The target was a DUF503 domain-containing protein from Bacillales.

Target sequence: MIIGTMTCHCRVPASTSLKDKRRVIKSVITRIKNRYNVSIAEVDMQDHQQLATIGMGVVANTKKQVERELNFALKVLDGEHELEVLSVDHWVG

Starting nanobody, numbered sequentially rather than by an antibody scheme: QVQLVESGGGLVQAGDSLRLACAASGITSRLKLMGWFRQAPGKEREYIARIRRSDGTTYYADSVKGRYTISRDNAKNTAYLQMNSLKPEDTANYYCAASLIDFEGDFEELVQYWGQGTQVTVSS

A model of the two together, with the target as the first chain:
């Protein structure tokens, strides 16, 4: 059993309210949940008007499959026009 | 976003050397890997080399091992491809590529950003 996690530190640069930020974050989280088998949530900065920390987790039987699923989800995050991915931390065990 | 711009392509003769450069602009601090692919007319895109920006670790495809060297200059947000002993078979459009993650898997699957390409033509 191989488990991998990814922490994405993000910003919603056009956000002018907590409601604006949460709309963008909820939308992208839902899109990833519908397309990929990853556990995903906003895990920090929930009350910040522009910043969000998104955590993701994958379990599979190979390191390659864990890395592949995490990378697919990351590409969706980075492709979201309203969202900036500032940094990514990861661990695969 | 990140934009990648290649330079240094051109027409050379077999046996010549050529140095390609790929300059990254935008939010470049998040790029973990930079690398190169090539595509000859009518063929699928072929992986060439990649470099990890943090420590300079390099990886090469077997087809170019010993002839090509990848390097980087993080202060300029630039990756370089030195190509030596060029052959007509090296004729292709050369694409810069970059990824946000440094996983060990297939680099093509990791690529988030592609350049527009620079043509290298090697005449016999």
């Amino acid at each position: 059993m191989i488990i991998g996690t990814m922490t994405c530190h993000c910003r919603v640069p056009a956000s002018t309210s907590l409601k604006d930020k949460r709309r963008v974050i909820k939308s992208v989280i839902t899109r990833i949940k519908n397309r990929y088998n990853v556990s995903i949530a906003e895990v920090d900065m929930q009350d910040h008007q522009q910043l969000a920390t998104i955590g993701m987790g994958v379990v599979a039987n190979t390191k390659k499959q864990v890395e592949r699923e995490l990378n697919f989800a990351l590409k969706v995050l980075d492709g979201e026009h309203e969202l900036e991915v500032l940094s990514v931390d990861h661990w695969v065990g | 976003q990140v934009q990648l711009v290649e330079s240094g392509g051109g027409l050379v003769q077999a046996g010549d050397s050529l140095r390609l450069a790929c300059a990254a602009s935008g939010i470049t601090s998040r790029l973990k890997l930079m690398g190169w692919f090539r595509q000859a007319p009518g063929k699928e895109r072929e992986y060439i080399a990649r470099i990890r920006r943090s420590d300079g670790t390099t990886y090469y495809a077997d087809s170019v091992k010993g002839r090509y060297t990848i390097s980087r200059d993080n202060a300029k947000n630039t990756a370089y491809l030195q190509m030596n002993s060029l052959k007509p078979e090296d004729t292709a459009n050369y694409y810069c590529a970059a990824s946000l993650i440094d996983f060990e898997g297939d680099f093509e699957e990791l690529v988030q950003y592609w350049g527009q390409g620079t043509q290298v033509t090697v005449s016999s």

All structures here were predicted, and every statement about binding rests on their computed interfaces, not on measurement.

## Trial 1: L110V

L110V, in CDR3, gave a plainly poorer predicted binder than the starting design, which remained the reference. The binder's Leu110 had only grazed target Asn71 and Lys75, and the valine variant could not be placed reliably. Such light contact did not explain the drop.

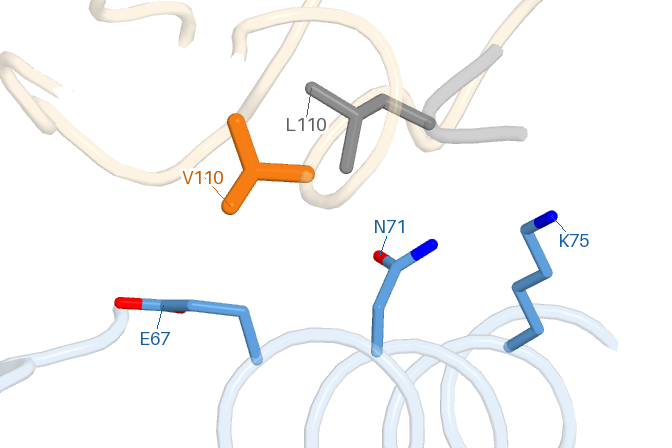
L110V near target Glu67, Asn71 and Lys75, with the old side chain gray, the new one orange and target residues blue. These views use one predicted model apiece and draw its polar contacts as dashes; the description keeps to bonds found in a majority of the models.

## Trial 2: R30K

R30K, in CDR1, ranked far higher and became the reference. Lysine kept the arginine's salt bridge to target Asp78 and hydrogen bond to the Val85 backbone, and also packed against Val85. Binder Ile27 and Ser29 gained packing and a hydrogen bond, respectively, with target Leu86. The slimmer cation may have let CDR1 settle closer to this strand.

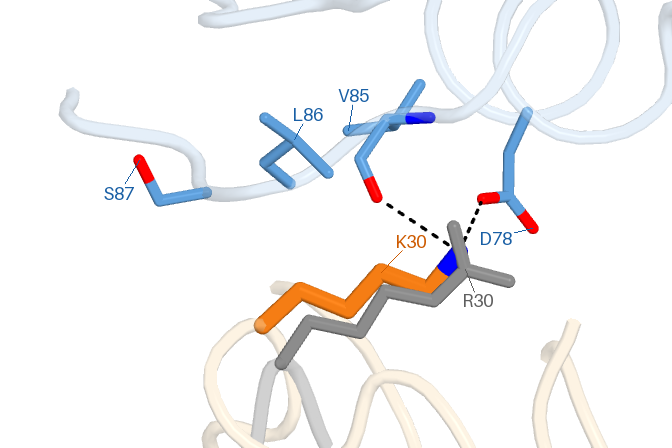
R30K with target Asp78, Val85, Leu86 and Ser87.

## Trial 3: I101P+F103L+Q112N

The CDR3 edits I101P+F103L+Q112N made binding far less likely, by the model, and were dropped. Pro101 exchanged target His90 for Leu74, Leu103 lost the phenylalanine's packing on target Met6 and Leu70, and Asn112 gave up the hydrogen bond to target Asp78. Binder Glu104 and Gly105 gained polar contacts, but CDR1 loosened. Shorter side chains probably covered the surface less well, though no edit was isolated.

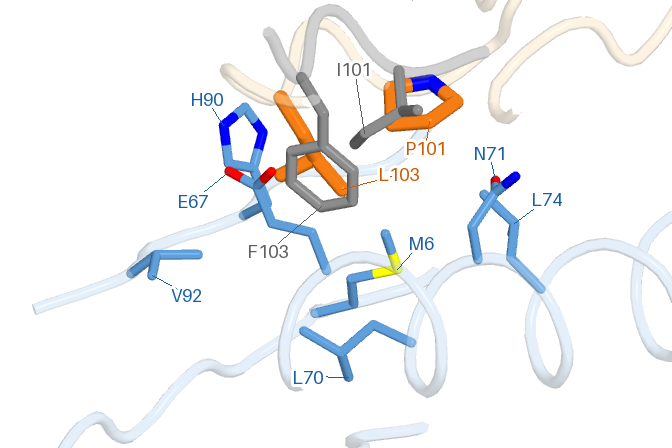
F103L and I101P with target Met6, Glu67, Leu70, Leu74 and His90.

## Trial 4: K30R+F103I+E109D

K30R+F103I+E109D ranked far lower and was discarded. No dependable complex was predicted. The edits restored the less favored arginine in CDR1 and, in CDR3, removed the ring lying on target Met6, Glu67, Leu70 and His90 and shortened an acid whose backbone bonded to target Asn71 and Lys75. The reversion probably contributed, given trial 2.

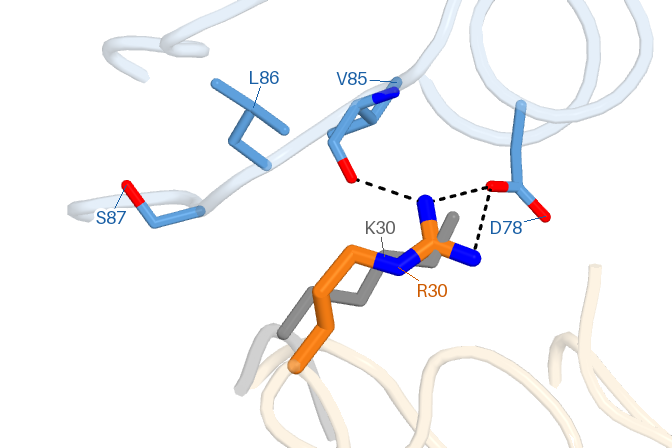
K30R beside target Asp78, Val85, Leu86 and Ser87.

## Trial 5: Q112D

With Q112D, the design was a much poorer predicted binder, so the reference stood. Binder Gln112 had packed against target Lys75 and Asp78 and hydrogen-bonded to the latter, whereas the variant's placement was uncertain. Aspartate lacks the amide hydrogen-bond donor and brings negative charge toward Asp78, which may have been costly in this version of the loop.

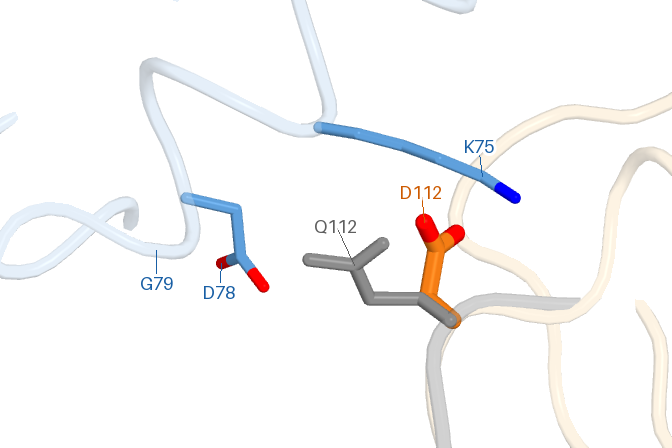
Q112D, laid onto the earlier design's pose, with target Lys75, Asp78 and Gly79.

## Trial 6: Y113I

Y113I, at the end of CDR3, ranked far below the reference and was not kept. Tyrosine had hydrogen-bonded to target Asp78, while isoleucine, with no polar group, made no lasting contact. Other CDR3 residues found new partners, but CDR1 lost contacts with target Val85 and Leu86. The tyrosine may therefore have helped position both loops.

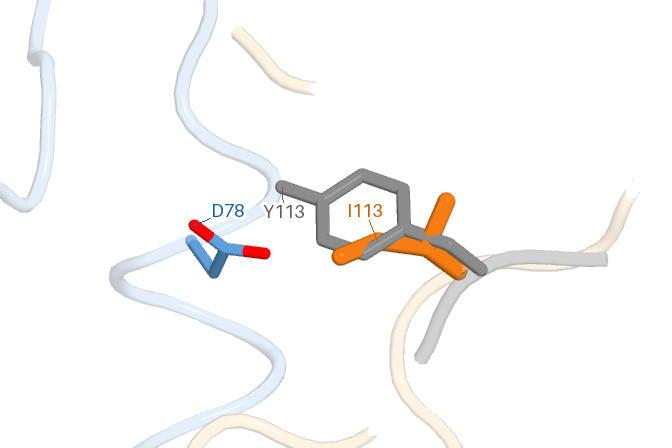
Y113I beside target Asp78.

## Trial 7: S29A

S29A, in CDR1, left the ranking about level and the reference in place. Removing the serine hydroxyl abolished its hydrogen bond to the backbone of target Leu86, and alanine formed no persistent contact. That bond appeared dispensable.

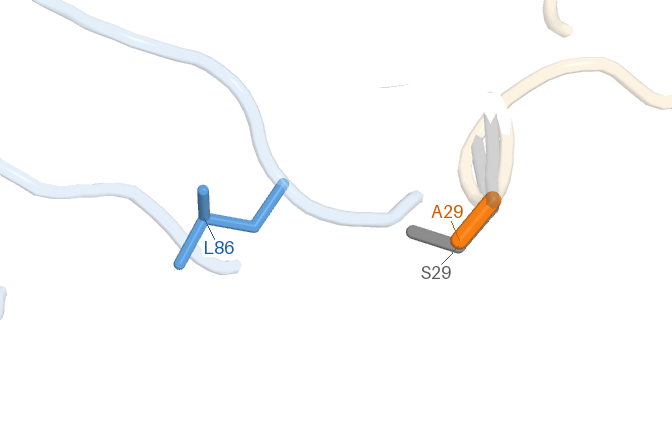
S29A beside target Leu86.

## Trial 8: E109D

The E109D variant was about as likely to bind as the reference, by the model, and was not adopted. Both acids hydrogen-bonded to target Asn71 and Lys75 through the binder's backbone, which probably made side-chain length unimportant. This pointed to the other edits as the main cause of the drop in trial 4.

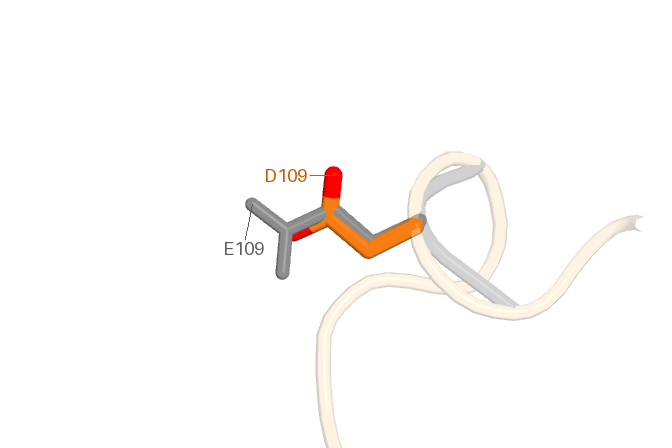
E109D, with no target residue close enough to be drawn.

## Trial 9: S29D

S29D made no appreciable difference to the ranking, and serine was retained. Aspartate only brushed target Leu86, losing the hydrogen bond, while binder Gln1 gained one to the backbone of target Asp78. Like alanine, it suggested a tolerant position.

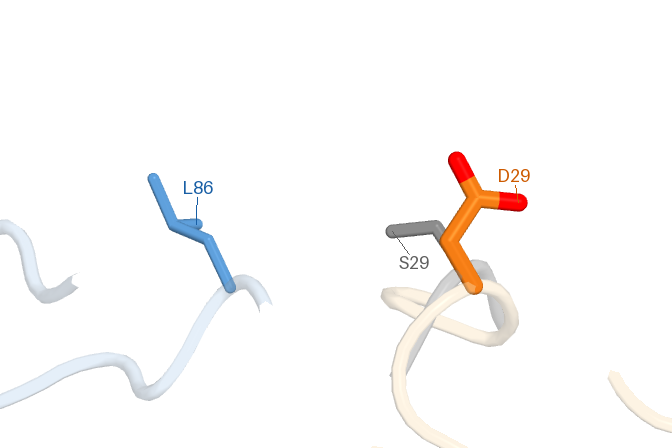
S29D beside target Leu86.

## Trial 10: L100I+G105S+Q112D

L100I+G105S+Q112D, all in CDR3, produced a plainly better predicted binder, which became the reference. Ile100 kept the leucine's packing on target Leu74 and Asp78. Ser105 hydrogen-bonded to target Glu67 through both backbone and side chain, where glycine had made no stable contact. Asp112 traded the glutamine's contacts for a salt bridge with target Lys75, although it lay near the like-charged Asp78.

Binder Ile101 also reached target Leu74, and binder Glu104 gained a salt bridge to target Lys63 and a backbone hydrogen bond to Glu67, while binder Glu109 lost its bond to Lys75. Because Q112D alone had ranked far lower, its effect evidently depended on the accompanying edits. Firmer anchoring of the loop at Glu67 was a plausible but unisolated explanation.

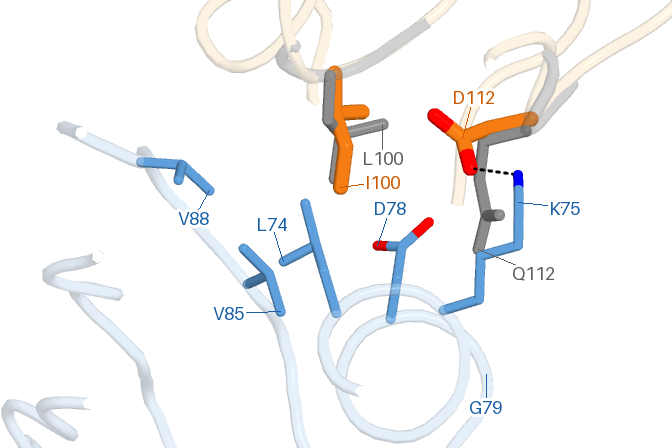
L100I and Q112D with target Leu74, Lys75, Asp78, Val85 and Val88.

## Trial 11: I27V+F103L+E104I

I27V+F103L+E104I fell far below the new reference in rank and was rejected. The model found no convincing arrangement for the complex. The edits shortened a CDR1 side chain resting on target Glu84 and Leu86, removed the CDR3 ring, and eliminated the charge paired with target Lys63. Any of these could have contributed.

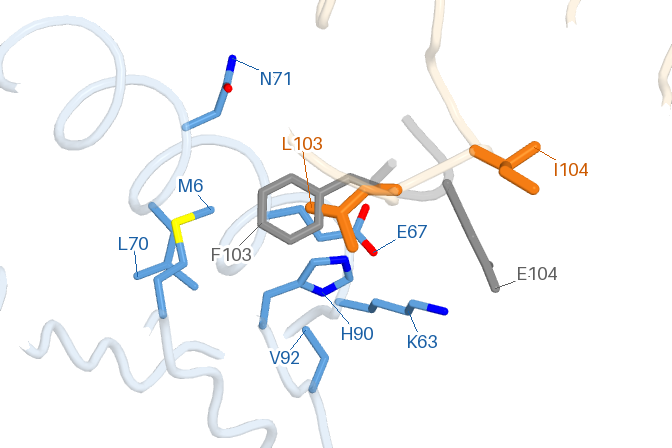
F103L and E104I with target Met6, Lys63, Glu67, Leu70 and His90.

## Trial 12: I101V+F103L+S105F

By the model, I101V+F103L+S105F was plainly less likely to bind, and the reference was kept. Val101 lost target Met6 and His90, and Leu103 lost target Leu70. Phe105 replaced the hydrogen bonds to target Glu67 with packing on Lys64, Glu67 and Arg68. Binder Asp102 also lost its bond to target His90. The new packing, and a salt bridge from binder Glu109 to target Arg68, apparently did not offset these losses.

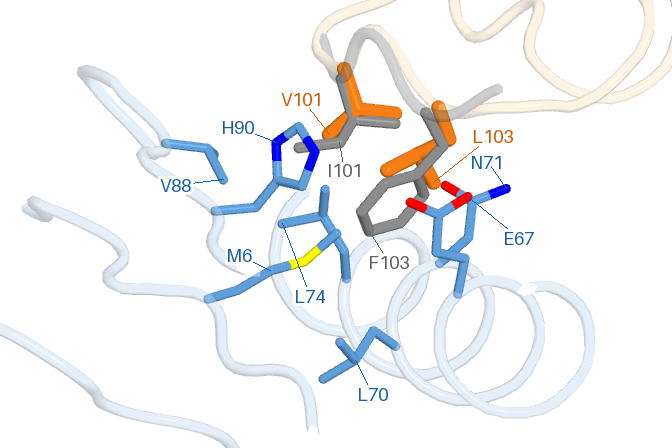
F103L and I101V with target Met6, Leu70, Leu74, Val88 and His90.

## Trial 13: F103I

F103I alone gave a far poorer predicted binder and was set aside. Phenylalanine had spanned target Met6, Glu67, Leu70, Asn71 and His90, but isoleucine touched only Glu67. Binder Asp102, Glu104 and Ser105 each lost a hydrogen bond as well. Hydrophobicity was apparently insufficient: the broad ring seemed both to bridge helix and sheet and to hold its neighbors in place.

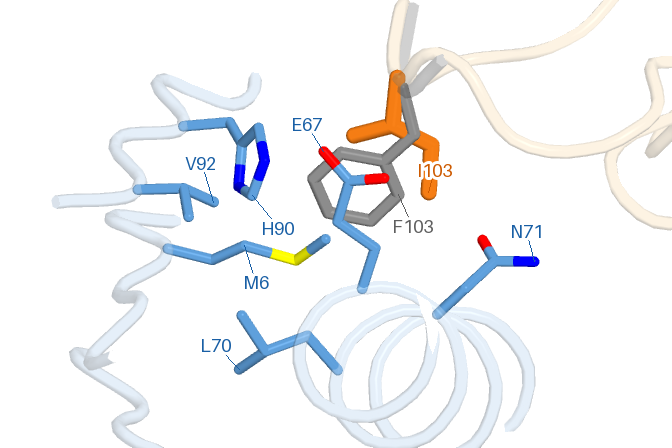
F103I with target Met6, Glu67, Leu70, Asn71 and His90.

## Trial 14: F103K

F103K also ranked far lower, leaving the reference unchanged. No trustworthy binding geometry emerged. Although lysine could in principle pair with target Glu67, a flexible, charged chain was probably a poor substitute for a flat ring against target Met6 and Leu70.

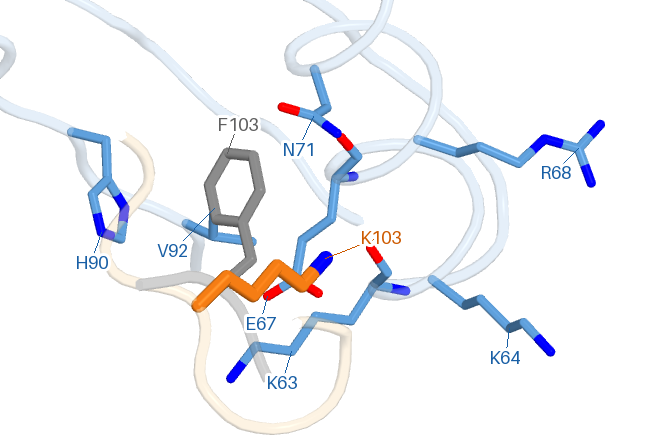
F103K, laid onto the earlier design's pose, with target Lys63, Glu67, Arg68, Asn71 and His90.

## Trial 15: I100E

The model rated I100E far less likely to bind, and isoleucine stayed. Packing on target Leu74 and Asp78 gave way to a carboxylate close to Asp78. Binder Leu110 and Tyr113 lost their hydrogen bonds to target Lys75 and Asp78, respectively. Charge repulsion and lost nonpolar contact probably acted together.

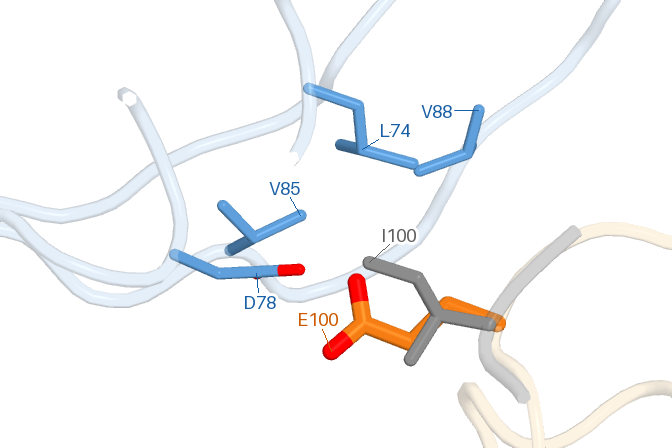
I100E with target Leu74, Asp78, Val85 and Val88.

## Trial 16: D102E+F103Q+S105T

D102E+F103Q+S105T was a much poorer predicted binder and was not carried forward. Its position on the target was unresolved. The edits enlarged the CDR3 residues that hydrogen-bonded to target His90 and Glu67 and replaced the ring with a polar amide. Loss of Phe103 was a likely contributor, but the effects could not be separated.

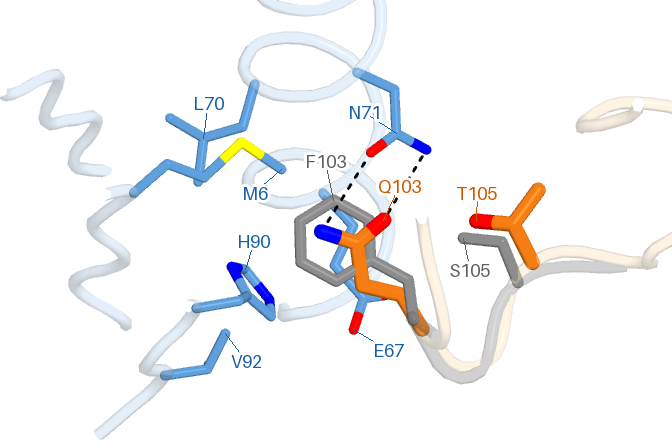
F103Q and S105T with target Met6, Glu67, Leu70, Asn71 and His90.

## Trial 17: K30D+I101V+D112M

K30D+I101V+D112M ranked far lower, so the reference held. In CDR1, Asp30 lost the salt bridge to target Asp78 and the packing on Val85, and contact with the target strand shifted from binder Ile27 to Thr28 and Ser29. Val101 exchanged target Met6 for Val88. Met112 packed on target Leu74, Lys75 and Asp78, relieving the like-charge contact but forfeiting the salt bridge. The charge reversal at position 30 was a plausible cause, though untested alone.

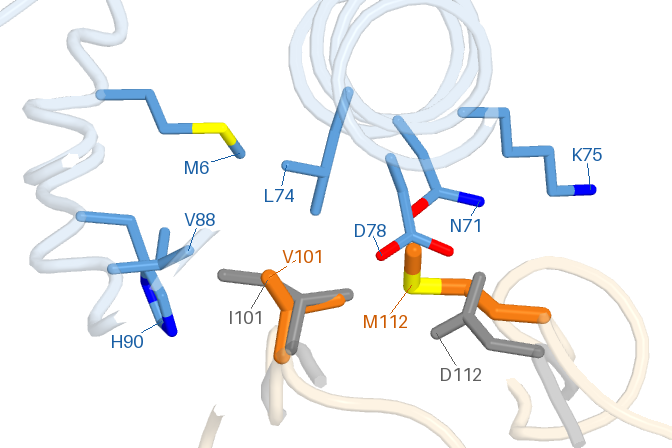
I101V and D112M with target Met6, Leu74, Lys75, Asp78, Val88 and His90.

## Trial 18: I101F

I101F made for a far poorer predicted binder and was not retained. The ring lay against target Asn71 and Leu74 on the helix and lost the isoleucine's contacts with Met6 and His90 on the sheet. Binder Phe103 and Glu109 lost contact with target Asn71, and binder Leu110 traded its bond to Lys75 for packing on Asn71. The larger side chain apparently did not fit the space isoleucine had occupied.

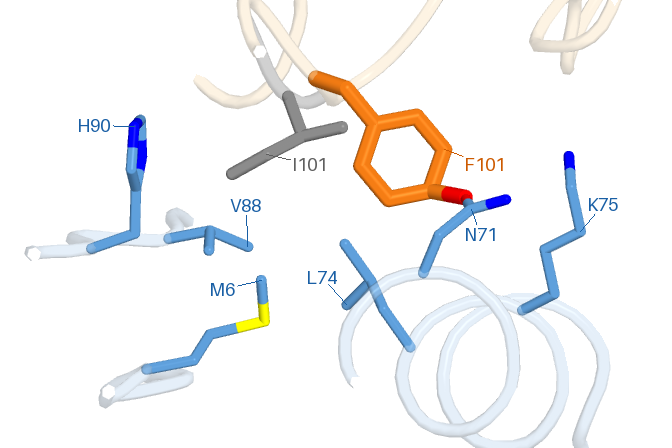
I101F with target Met6, Asn71, Leu74, Val88 and His90.

## What the predictions favor

The best design, from trial 10, carried R30K+L100I+G105S+Q112D. It ranked far higher than the starting nanobody, and its interface was predicted with confidence.

Final sequence: QVQLVESGGGLVQAGDSLRLACAASGITSKLKLMGWFRQAPGKEREYIARIRRSDGTTYYADSVKGRYTISRDNAKNTAYLQMNSLKPEDTANYYCAASIIDFESDFEELVDYWGQGTQVTVSS

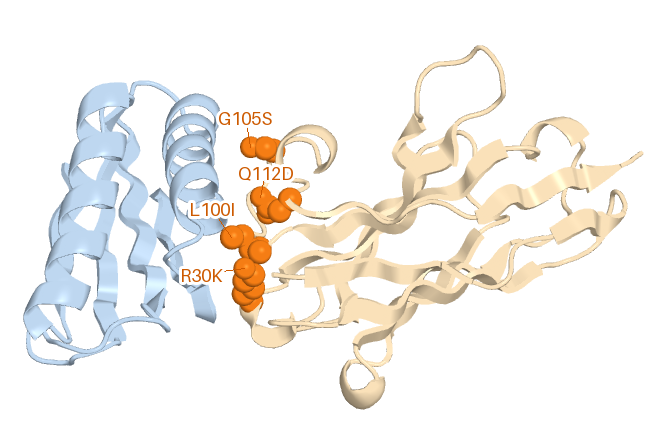
The final complex, with the target pale blue, the binder pale orange and side chains differing from the start as orange spheres.

The predictions favored nonpolar CDR3 side chains matched in shape to the surface between the target's helix and sheet. Binder Phe103 covered target Met6, Leu70 and His90, and every variant lacking it ranked lower. Isoleucine suited position 101, reaching target Met6, Leu74 and His90, while leucine or isoleucine at 100 packed on target Leu74.

Around this patch, the model favored a cation and a hydrogen-bond donor facing target Asp78: lysine rather than arginine at binder position 30, and tyrosine at 113. The best design also paired binder Asp102 with target His90, Glu104 with target Lys63, and Ser105 with target Glu67. Binder Asp112, opposite target Lys75, was favored only together with Ile100 and Ser105. Positions 29 and 109 tolerated the single edits tried.

The changes to avoid, by these predictions, were removing the ring at 103, enlarging 101 to phenylalanine, shortening Leu110 to valine, replacing Tyr113 with isoleucine, and placing an acid near target Asp78 at position 100 or, probably, 30.